How does a small protein grip a surface where greasy and charged groups lie side by side? The site considered here, on a flavodoxin-like domain-containing protein from Eubacteriales, presents a helix rich in nonpolar side chains, with arginines at one end and aromatic loops nearby. A partner has to cover the hydrocarbon while leaving polar groups access to water or a hydrogen bond.

Target sequence: MKTAFVFYSYTGKTRALAEKRAGKEQAELIEIKEKKRRSTVAAYVLGSLAARRQKRAEIEPVAADFADYDKIVVAVPLWAGFPAPAFNSILELLPRGAKVELIITSGSGNSTGSREKTMALAASKGVQIVSYEDVKTAE

Starting binder, a 71-residue miniprotein: HLGPEELAAAEAAFRVRALAETRAIIDGFRRDPGEISPEELRYLERMLRHLESLTPAEVVRPIVVNGPPFR

This is the structural model for those sequences.
Amino acid sequence: MKTAFVFYSYTGKTRALAEKRAGKEQAELIEIKEKKRRSTVAAYVLGSLAARRQKRAEIEPVAADFADYDKIVVAVPLWAGFPAPAFNSILELLPRGAKVELIITSGSGNSTGSREKTMALAASKGVQIVSYEDVKTAE
Amino acid sequence: HLGPEELAAAEAAFRVRALAETRAIIDGFRRDPGEISPEELRYLERMLRHLESLTPAEVVRPIVVNGPPFR
């Protein structure tokens, strides 16, 4: 079984989870990086707005062909009650019919306020979320 | 490395800057909304009110450490 573990991390908490989980299943770890354009404060404020709008982030090029994997895991943080904008960019990279195990990291461990919209967005891109997990991250 | 007084001063300076930048972003949208909806602008205004209610250390944590913690 060939597994891709795709993640975006803002402060490193999602990266720590991803490294641990990918190590356990010997998954290929693929980090999604945003192009940096703004101050930390502007990134926080405008990033929160973008997450609520379900807008894509501008990301660095990704060399992986996700059609090559049997299993795809996606891990992203929750921003302002929604997955970070990088999640929406990841959906654009996935092949139609992709089956995804989704992990949402947050301080609260609770993404229920956006779950329906997140599931609907994935479906609109031909992506099937087969597992949805909230993980509370330590401070 | 910073002692307690220097850390507190750095956090206070960060809070002042964070509030000022957030206000400037909101004022920019008020002058030229572009595609921002009234609901989205109200969300940013709530974010500013929340940040204004926080101590300097409490402002640093969500912006630098955690990402946005509120709805």
């Amino acid at each position: 079984m060939k597994t891709a573990f795709v993640f975006y991390s803002y402060t490193g908490k999602t990266r720590a989870l991803a490294e641990k989980r990918a190590g356990k299943e010997q998954a290929e770890l693929i980090e999604i990086k945003e192009k940096k354009r703004r101050s930390t404060v502007a990134a926080y404020v405008l990033g929160s707005l973008a997450a609520r709008r379900q807008k894509r982030a501008e990301i660095e090029p990704v060399a992986a062909d996700f059609a090559d994997y049997d299993k795809i895991v996606v891990a992203v943080p929750l921003w302002a009650g929604f997955p970070a904008p990088a999640f929406n960019s990841i959906l654009e990279l996935l092949p139609r019919g992709a089956k995804v195990e989704l992990i949402i990291t947050s301080g609260s461990g609770n993404s229920t306020g956006s779950r329906e919209k997140t599931m609907a967005l994935a479906a609109s891109k031909g992506v099937q979320i087969v597992s949805y997990e909230d993980v509370k991250t330590a401070e | 490395h910073l002692g307690p007084e220097e850390l507190a001063a750095a956090e206070a300076a960060f809070r002042v800057r964070a509030l000022a930048e957030t206000r400037a972003i909101i004022d920019g949208f008020r002058r030229d909304p572009g595609e921002i909806s009234p609901e989205e602008l109200r969300y940013l205004e709530r974010m500013l009110r929340h940040l204004e209610s926080l101590t300097p250390a409490e402002v640093v944590r969500p912006i630098v450490v955690n990402g946005p913690p509120f709805r």

All structures here are computed, and every effect on binding is inferred from their interface scores rather than measured. Each variant is built on, and compared with, the best design so far, called the template.

## Variant 1: E11Q+Y43W

The binder's E11, in helix 1, has no stable contact with the target, while its Y43, in helix 2, rests against target S48 and R52. The pair is predicted to improve binding and is carried into the template.

Q11 remains out of contact. W43 keeps the tyrosine's partners and also reaches target L49 and A80. The broader ring is the likelier source of the gain, although neither substitution is tested alone.

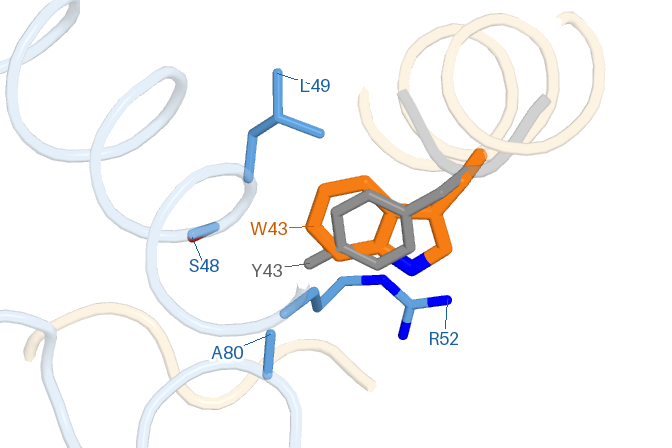
Y43W beside target S48, L49, R52 and A80, with the old side chain gray, the new one orange and target residues blue. Here and below, any dashes link polar atoms that lie close in one sampled model; some don't hold up in repeat predictions, and the text doesn't count them.

## Variant 2: E40Q+V65S

In helix 2, binder E40 lies against target L49 and R53, forming a salt bridge with the arginine. V65, in helix 3, hydrogen-bonds through its backbone to target T11. These substitutions are predicted to be neutral, so the template stands.

Q40 gives up the salt bridge but keeps the packing, and S65 retains the backbone bond. New contacts from binder I36 to target L49 and R53 may offset the lost charge pairing.

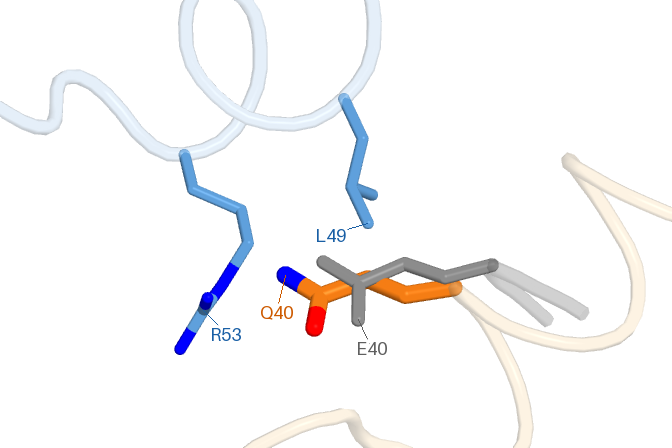
E40Q with target L49 and R53.

## Variant 3: L44T+F70K

Binder L44, in helix 2, only grazes target V45 and L49, and F70, in the C-terminal loop, only grazes target A80. The variant is far inferior by the score and is dropped.

T44 makes the same faint contacts, and K70 has no lasting ones. Such small differences do not explain the loss. One possibility is that a replaced hydrophobic side chain supports the binder's own shape.

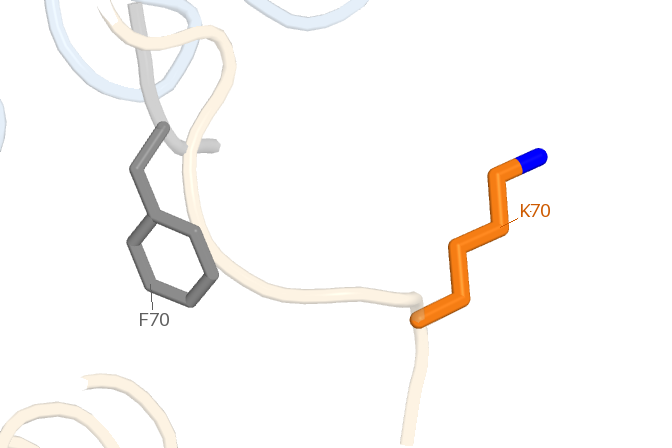
F70K, with the old binder laid onto the new pose and no target residue close enough to draw.

## Variant 4: E21D+E35A

From helix 1, binder E21 hydrogen-bonds to target S39 and packs against V41. E35, in the loop that follows, just brushes target R53. The changes are predicted to be harmless but bring no gain, and are not kept.

D21, one carbon shorter, loses the hydrogen bond, and binder F14 and A18 also let go of target V41. Meanwhile, the backbone of A35 bonds to target R53. Losses and gains may roughly cancel.

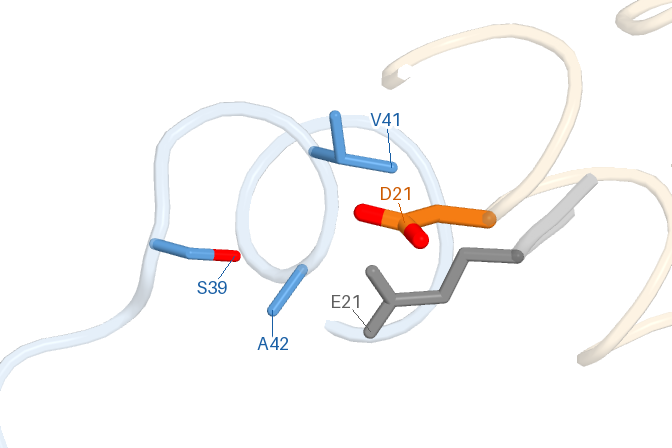
E21D near target S39, V41 and A42.

## Variant 5: T22D+E40T

Binder T22 sits in helix 1 against target V45, and E40 makes the salt bridge to target R53. Replacing both is predicted to be severely deleterious, and the template is unchanged.

The variant has no reliably predicted binding mode, so its contacts cannot be read. A carboxylate pressed against valine would shed water without gaining a partner, which makes D22 a suspect, but threonine at position 40 may contribute.

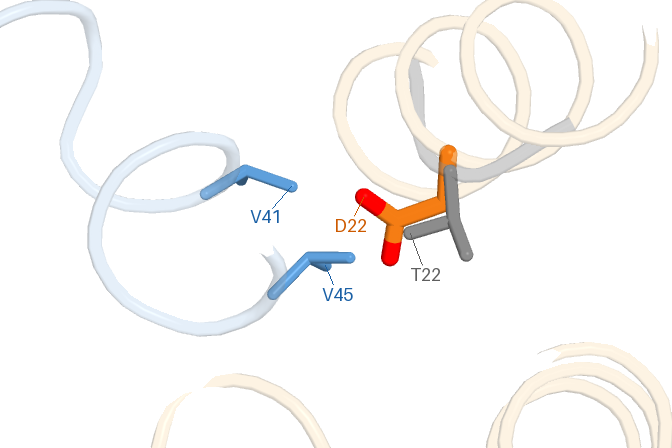
T22D near target V41 and V45, with the variant laid onto the earlier design's pose.

## Variant 6: P62E+P69V

Both binder prolines lie by target Y44: P62, in helix 3, touches it lightly, and P69, in the C-terminal loop, packs against it. This combination is predicted to improve binding greatly and becomes the template.

E62 now packs against the tyrosine and hydrogen-bonds to it, while V69 retains only slight contact. Binder R71 settles onto target A80 and G81 and bonds to the backbone of N110. Removing rigid prolines may let the tail seat better, but its share of the gain cannot be separated from that of the glutamate's new bond.

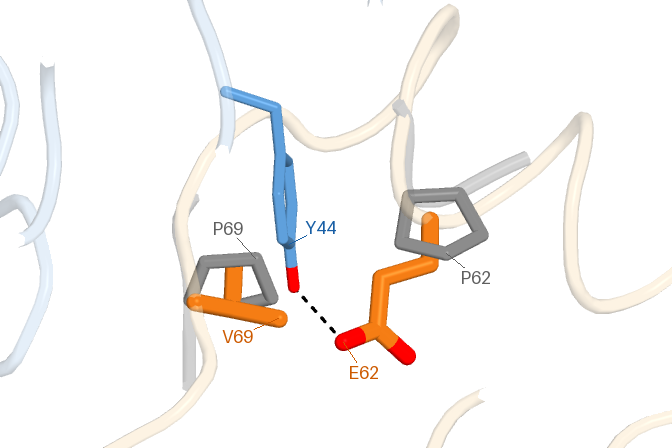
P62E and P69V around target Y44.

## Variant 7: W43D+V69I

Binder W43 covers target S48, L49, R52 and A80, whereas V69 skims target Y44. The substitutions are predicted to be very harmful and are discarded.

D43 forms a salt bridge with target R52 but loses all the ring's packing. I69 has no persistent contact, and binder R71 leaves target A80 and G81. A nearby arginine invites an acid, yet one charge pair apparently cannot repay this much lost coverage.

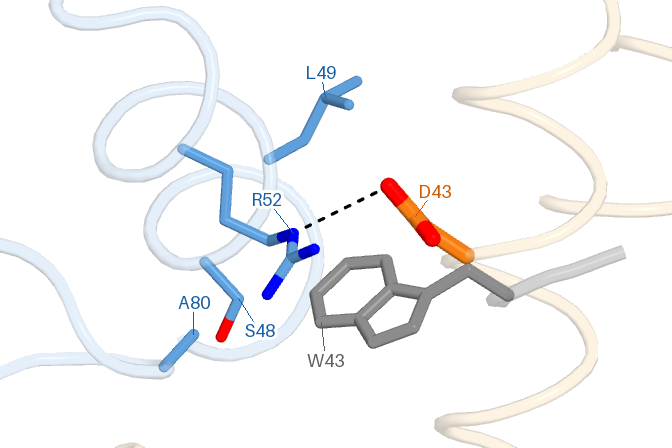
W43D with target S48, L49, R52 and A80.

## Variant 8: P68A+F70W

In the binder's tail, P68 nestles among target Y10, Y44 and W79 and shares a backbone hydrogen bond with A80. F70 lightly touches target Y44 and A80. By the score, the variant is far inferior, so the template stays.

A68 makes only glancing contacts, W70 adds nothing, and binder R71 again loses its hold. Proline both fixes the backbone and stacks well against aromatic rings, so its removal is a plausible cause, though the bulkier W70 could also disturb the tail.

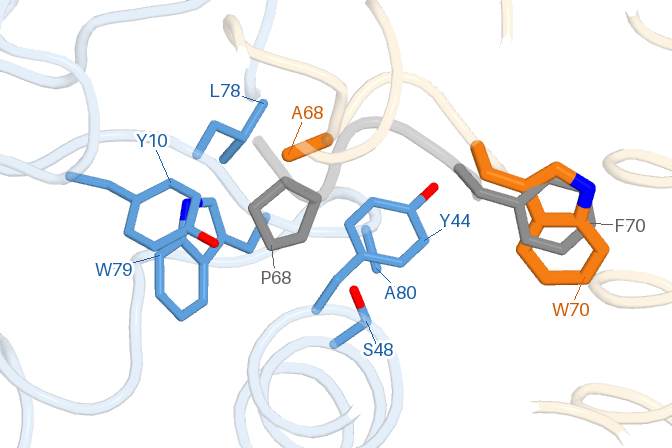
P68A and F70W among target Y10, Y44, L78, W79 and A80.

## Variant 9: E35R+R71Q

Binder E35 is marginally in contact with target R53 and K55. The terminal R71 packs against target A80 and G81 and hydrogen-bonds to S108 and the N110 backbone. The pair is predicted to be beneficial, and both substitutions join the template.

R35 bonds through its backbone to target R53, as A35 did, so that bond does not require arginine. Q71 keeps the packing but loses both hydrogen bonds. The contacts do not clearly account for the improvement.

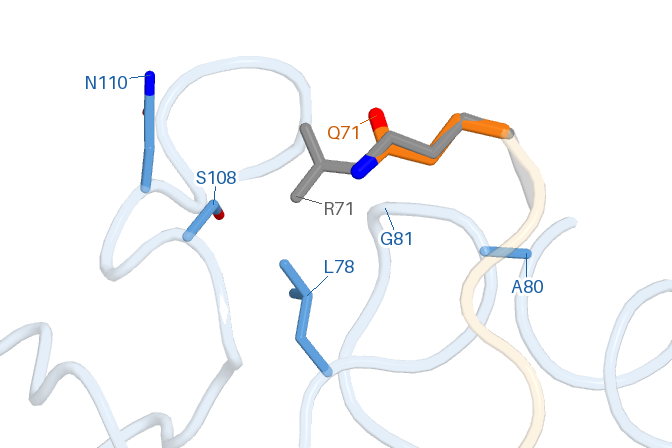
R71Q beside target A80, G81, S108 and N110.

## Variant 10: R35Y+G67S

Binder R35 supplies the backbone bond to target R53, and G67, at the start of the tail, lies just within reach of target Y10, T11 and Y44. The variant is predicted to impair binding sharply and is set aside.

Y35 preserves the bond, while S67 grazes only target Y44. These modest changes leave the result unexplained, though glycine may permit a backbone turn that other residues adopt less easily.

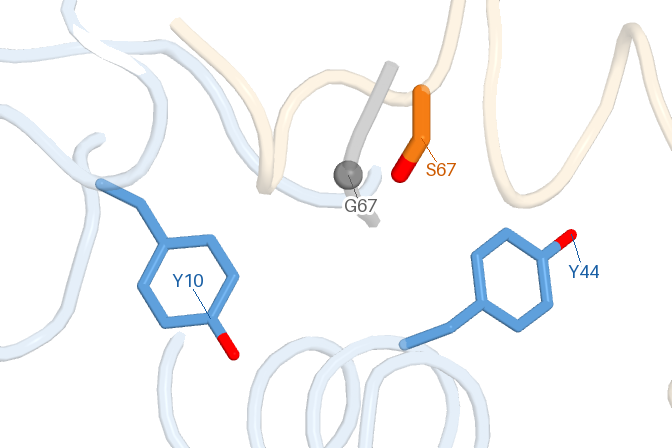
G67S near target Y10 and Y44.

## Variant 11: E21I+V64I

Binder E21 contacts target S39 and V41, and V64, in helix 3, sits at the fringe of target T11 and T40. The predicted effect is neutral, leaving the template as it is.

I21 cannot hydrogen-bond to the serine but still packs against the valine, and I64 stays peripheral. Together with variant 4, this suggests that the bond to target S39 is dispensable.

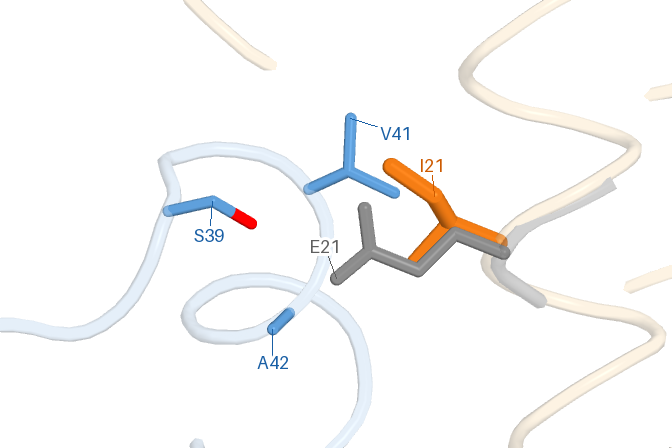
E21I with target S39, V41 and A42.

## Variant 12: E40N+M47Q

Binder E40 packs against target L49 and pairs with R53. Further along helix 2, M47 lies across target Y44 and V45. Changing both is predicted to be strongly deleterious, and neither is retained.

N40 trades the salt bridge for a hydrogen bond to target R52. Q47 has no sustained contact, and binder P68 loses its bond to target A80. Since variant 2 tolerates losing the salt bridge, suspicion falls more on the polar amide that replaces methionine over a nonpolar patch.

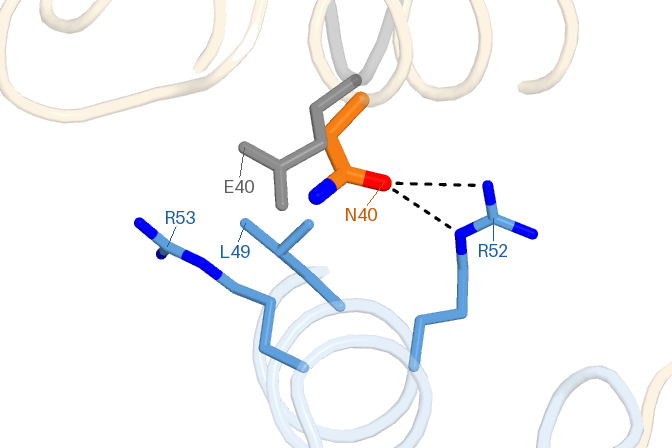
E40N among target L49, R52 and R53.

## Variant 13: M47R+V69T

Binder M47 packs against target Y44 and V45, and V69 has a slight contact with that tyrosine. This variant is inferior by the score and is not adopted.

R47 hydrogen-bonds to target Y44 in place of the packing, and T69 brushes target L78, W79 and A80. Helix 1 also loses contacts with target V41 and A42. As with glutamine, a polar group seems a poor exchange for methionine, although each comes with a second substitution.

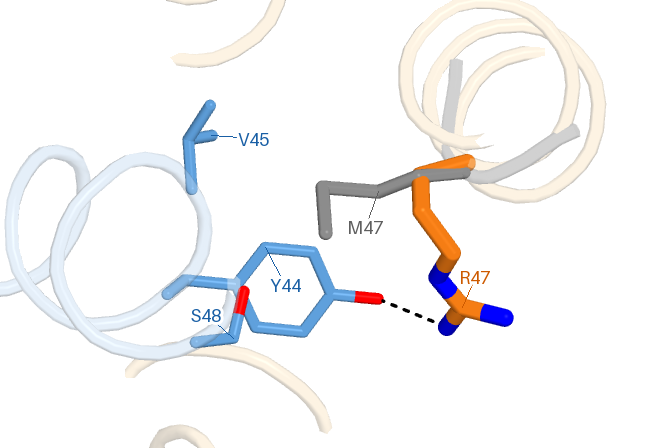
M47R beside target Y44, V45 and S48.

## Variant 14: R35S+E40T

Both binder residues engage target R53, R35 through its backbone and E40 through its charge, and E40 also packs against target L49. The pair is predicted to be harmful, so the template holds.

S35 loses steady contact, and the threonine scarcely reaches target L49. Neither position now holds target R53, whereas Q40 in variant 2 still packed against it. Side-chain reach may matter more than charge at position 40.

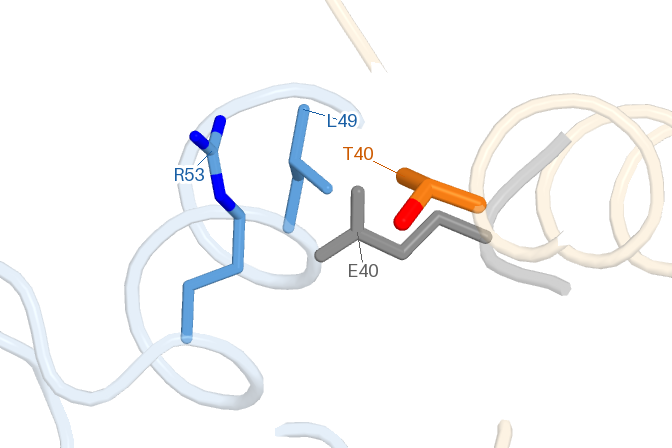
E40T with target L49 and R53.

## Variant 15: W43F+S53G

Binder W43 spans target S48, L49, R52 and A80, while binder S53, in helix 2, makes no regular contact. These substitutions are predicted to be harmless, with no advantage over the template, which is kept.

F43 packs against only target S48 and R52, much like the original tyrosine, and G53 stays off the interface. An aromatic ring appears to suffice in this template, which cautions against overvaluing tryptophan's extra contacts.

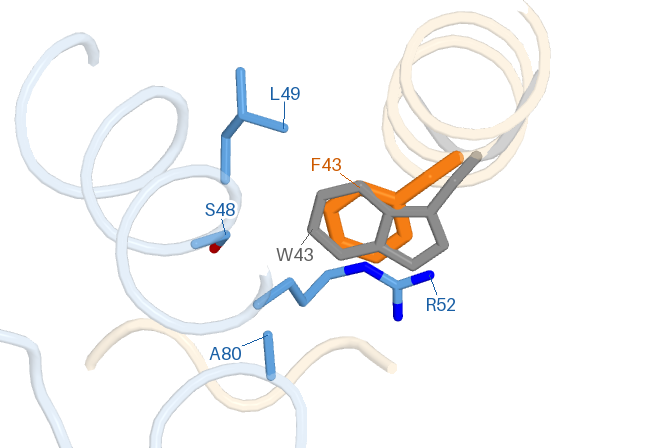
W43F against target S48, L49, R52 and A80.

## Variant 16: G67W+F70Q

Binder G67 makes faint contacts with target Y10, T11 and Y44, as F70 does with Y44 and A80. The variant is predicted to impair binding severely and is rejected.

W67 packs against target Y10, A43, Y44 and W79, and Q70 against Y10. However, the binder shifts, and its P68 loses both the packing on target Y44 and the bond to A80. The new ring probably gains its contacts by displacing a better arrangement.

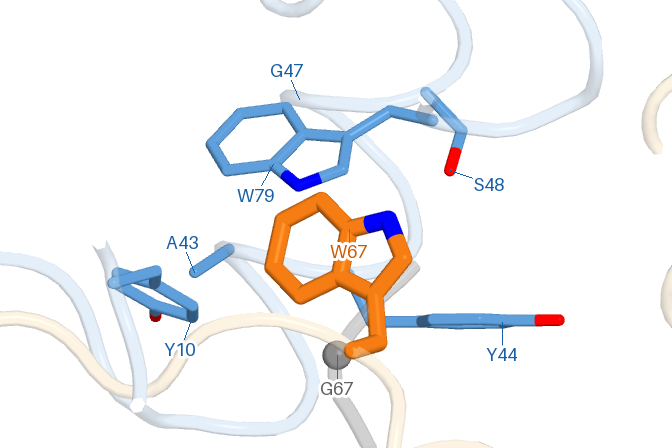
G67W among target Y10, A43, Y44 and W79.

## Variant 17: T22M+I63F

Binder T22 contacts target V45, and I63, in helix 3, packs against target T40 and Y44. The score is about level with that of the template, which remains in place.

M22 keeps the valine contact, consistent with a position that accepts uncharged side chains of different sizes. F63 packs against target V41 and Y44, while binder F14 and A18 lose V41. Coverage seems to be redistributed rather than increased.

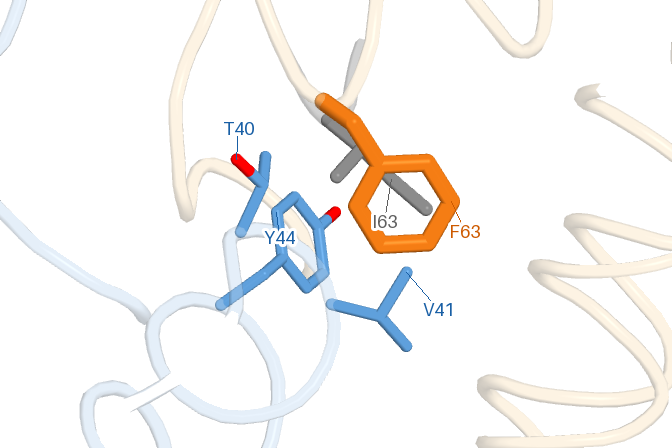
I63F with target T40, V41 and Y44.

## Variant 18: I63W+N66Q

In helix 3, binder I63 rests on target T40 and Y44, and N66 hydrogen-bonds to target K13. The combination is predicted to be neutral and is not carried forward.

W63 covers target V41, Y44 and V45, while Q66 loses the lysine bond. Binder E62 releases target Y44, which instead bonds to the backbone of binder V69 and F70. The tyrosine can apparently be satisfied in more than one way.

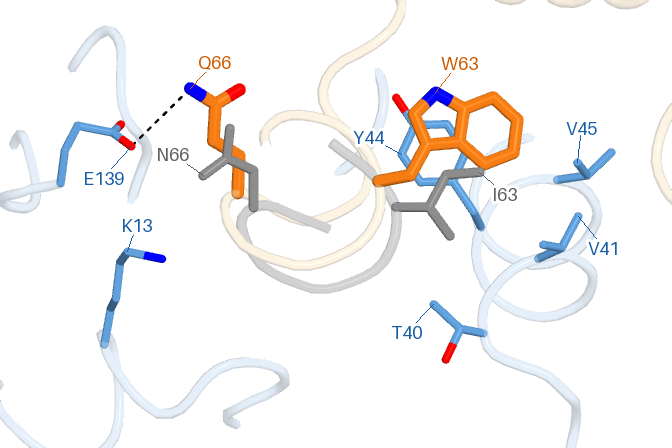
I63W and N66Q near target K13, T40, V41, Y44, V45 and E139.

## What the target asks of a binder

The best design is variant 9, which carries E11Q+E35R+Y43W+P62E+P69V+R71Q. It is far superior to the starting binder by the score, and its interface is predicted with confidence.

Final sequence: HLGPEELAAAQAAFRVRALAETRAIIDGFRRDPGRISPEELRWLERMLRHLESLTPAEVVREIVVNGPVFQ

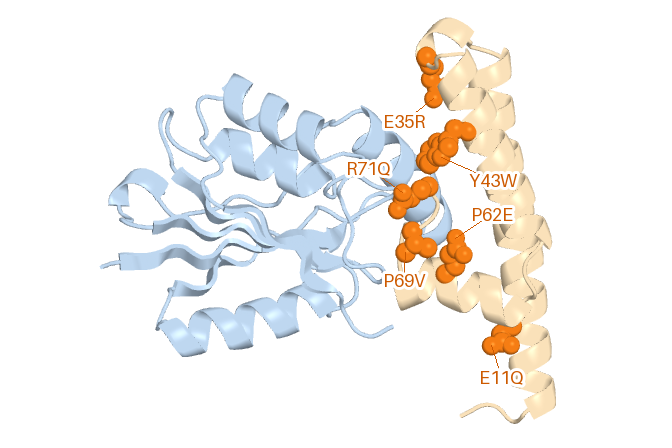
The final complex, with the target pale blue, the binder pale orange and side chains that differ from the start shown as orange spheres.

The predictions favor largely nonpolar coverage of the target helix from V41 to L49, supplied by binder F14, A18, T22, I25, F29 and M47. They favor an aromatic ring at binder position 43, over target S48 and R52, and a hydrophobic side chain at 63, where larger rings fit without gain. Toward target R53, they favor a long polar residue at position 40, either glutamate or glutamine, and the best design adds a backbone bond from position 35.

Around target Y10, Y44, W79 and A80, the modelled preference is for a well-seated tail that keeps G67 and P68 and replaces the prolines at 62 and 69, here with glutamate and valine. The hydrogen bonds to target S39 and K13 appear less important.

The changes to avoid, on these predictions, are an acid at 22 or 43, a polar group at 47, a shorter residue at 40 and a side chain at 67. Binder L44 and F70 are also safer left alone despite their sparse contacts. Because every variant pairs two substitutions, these assignments remain inferences.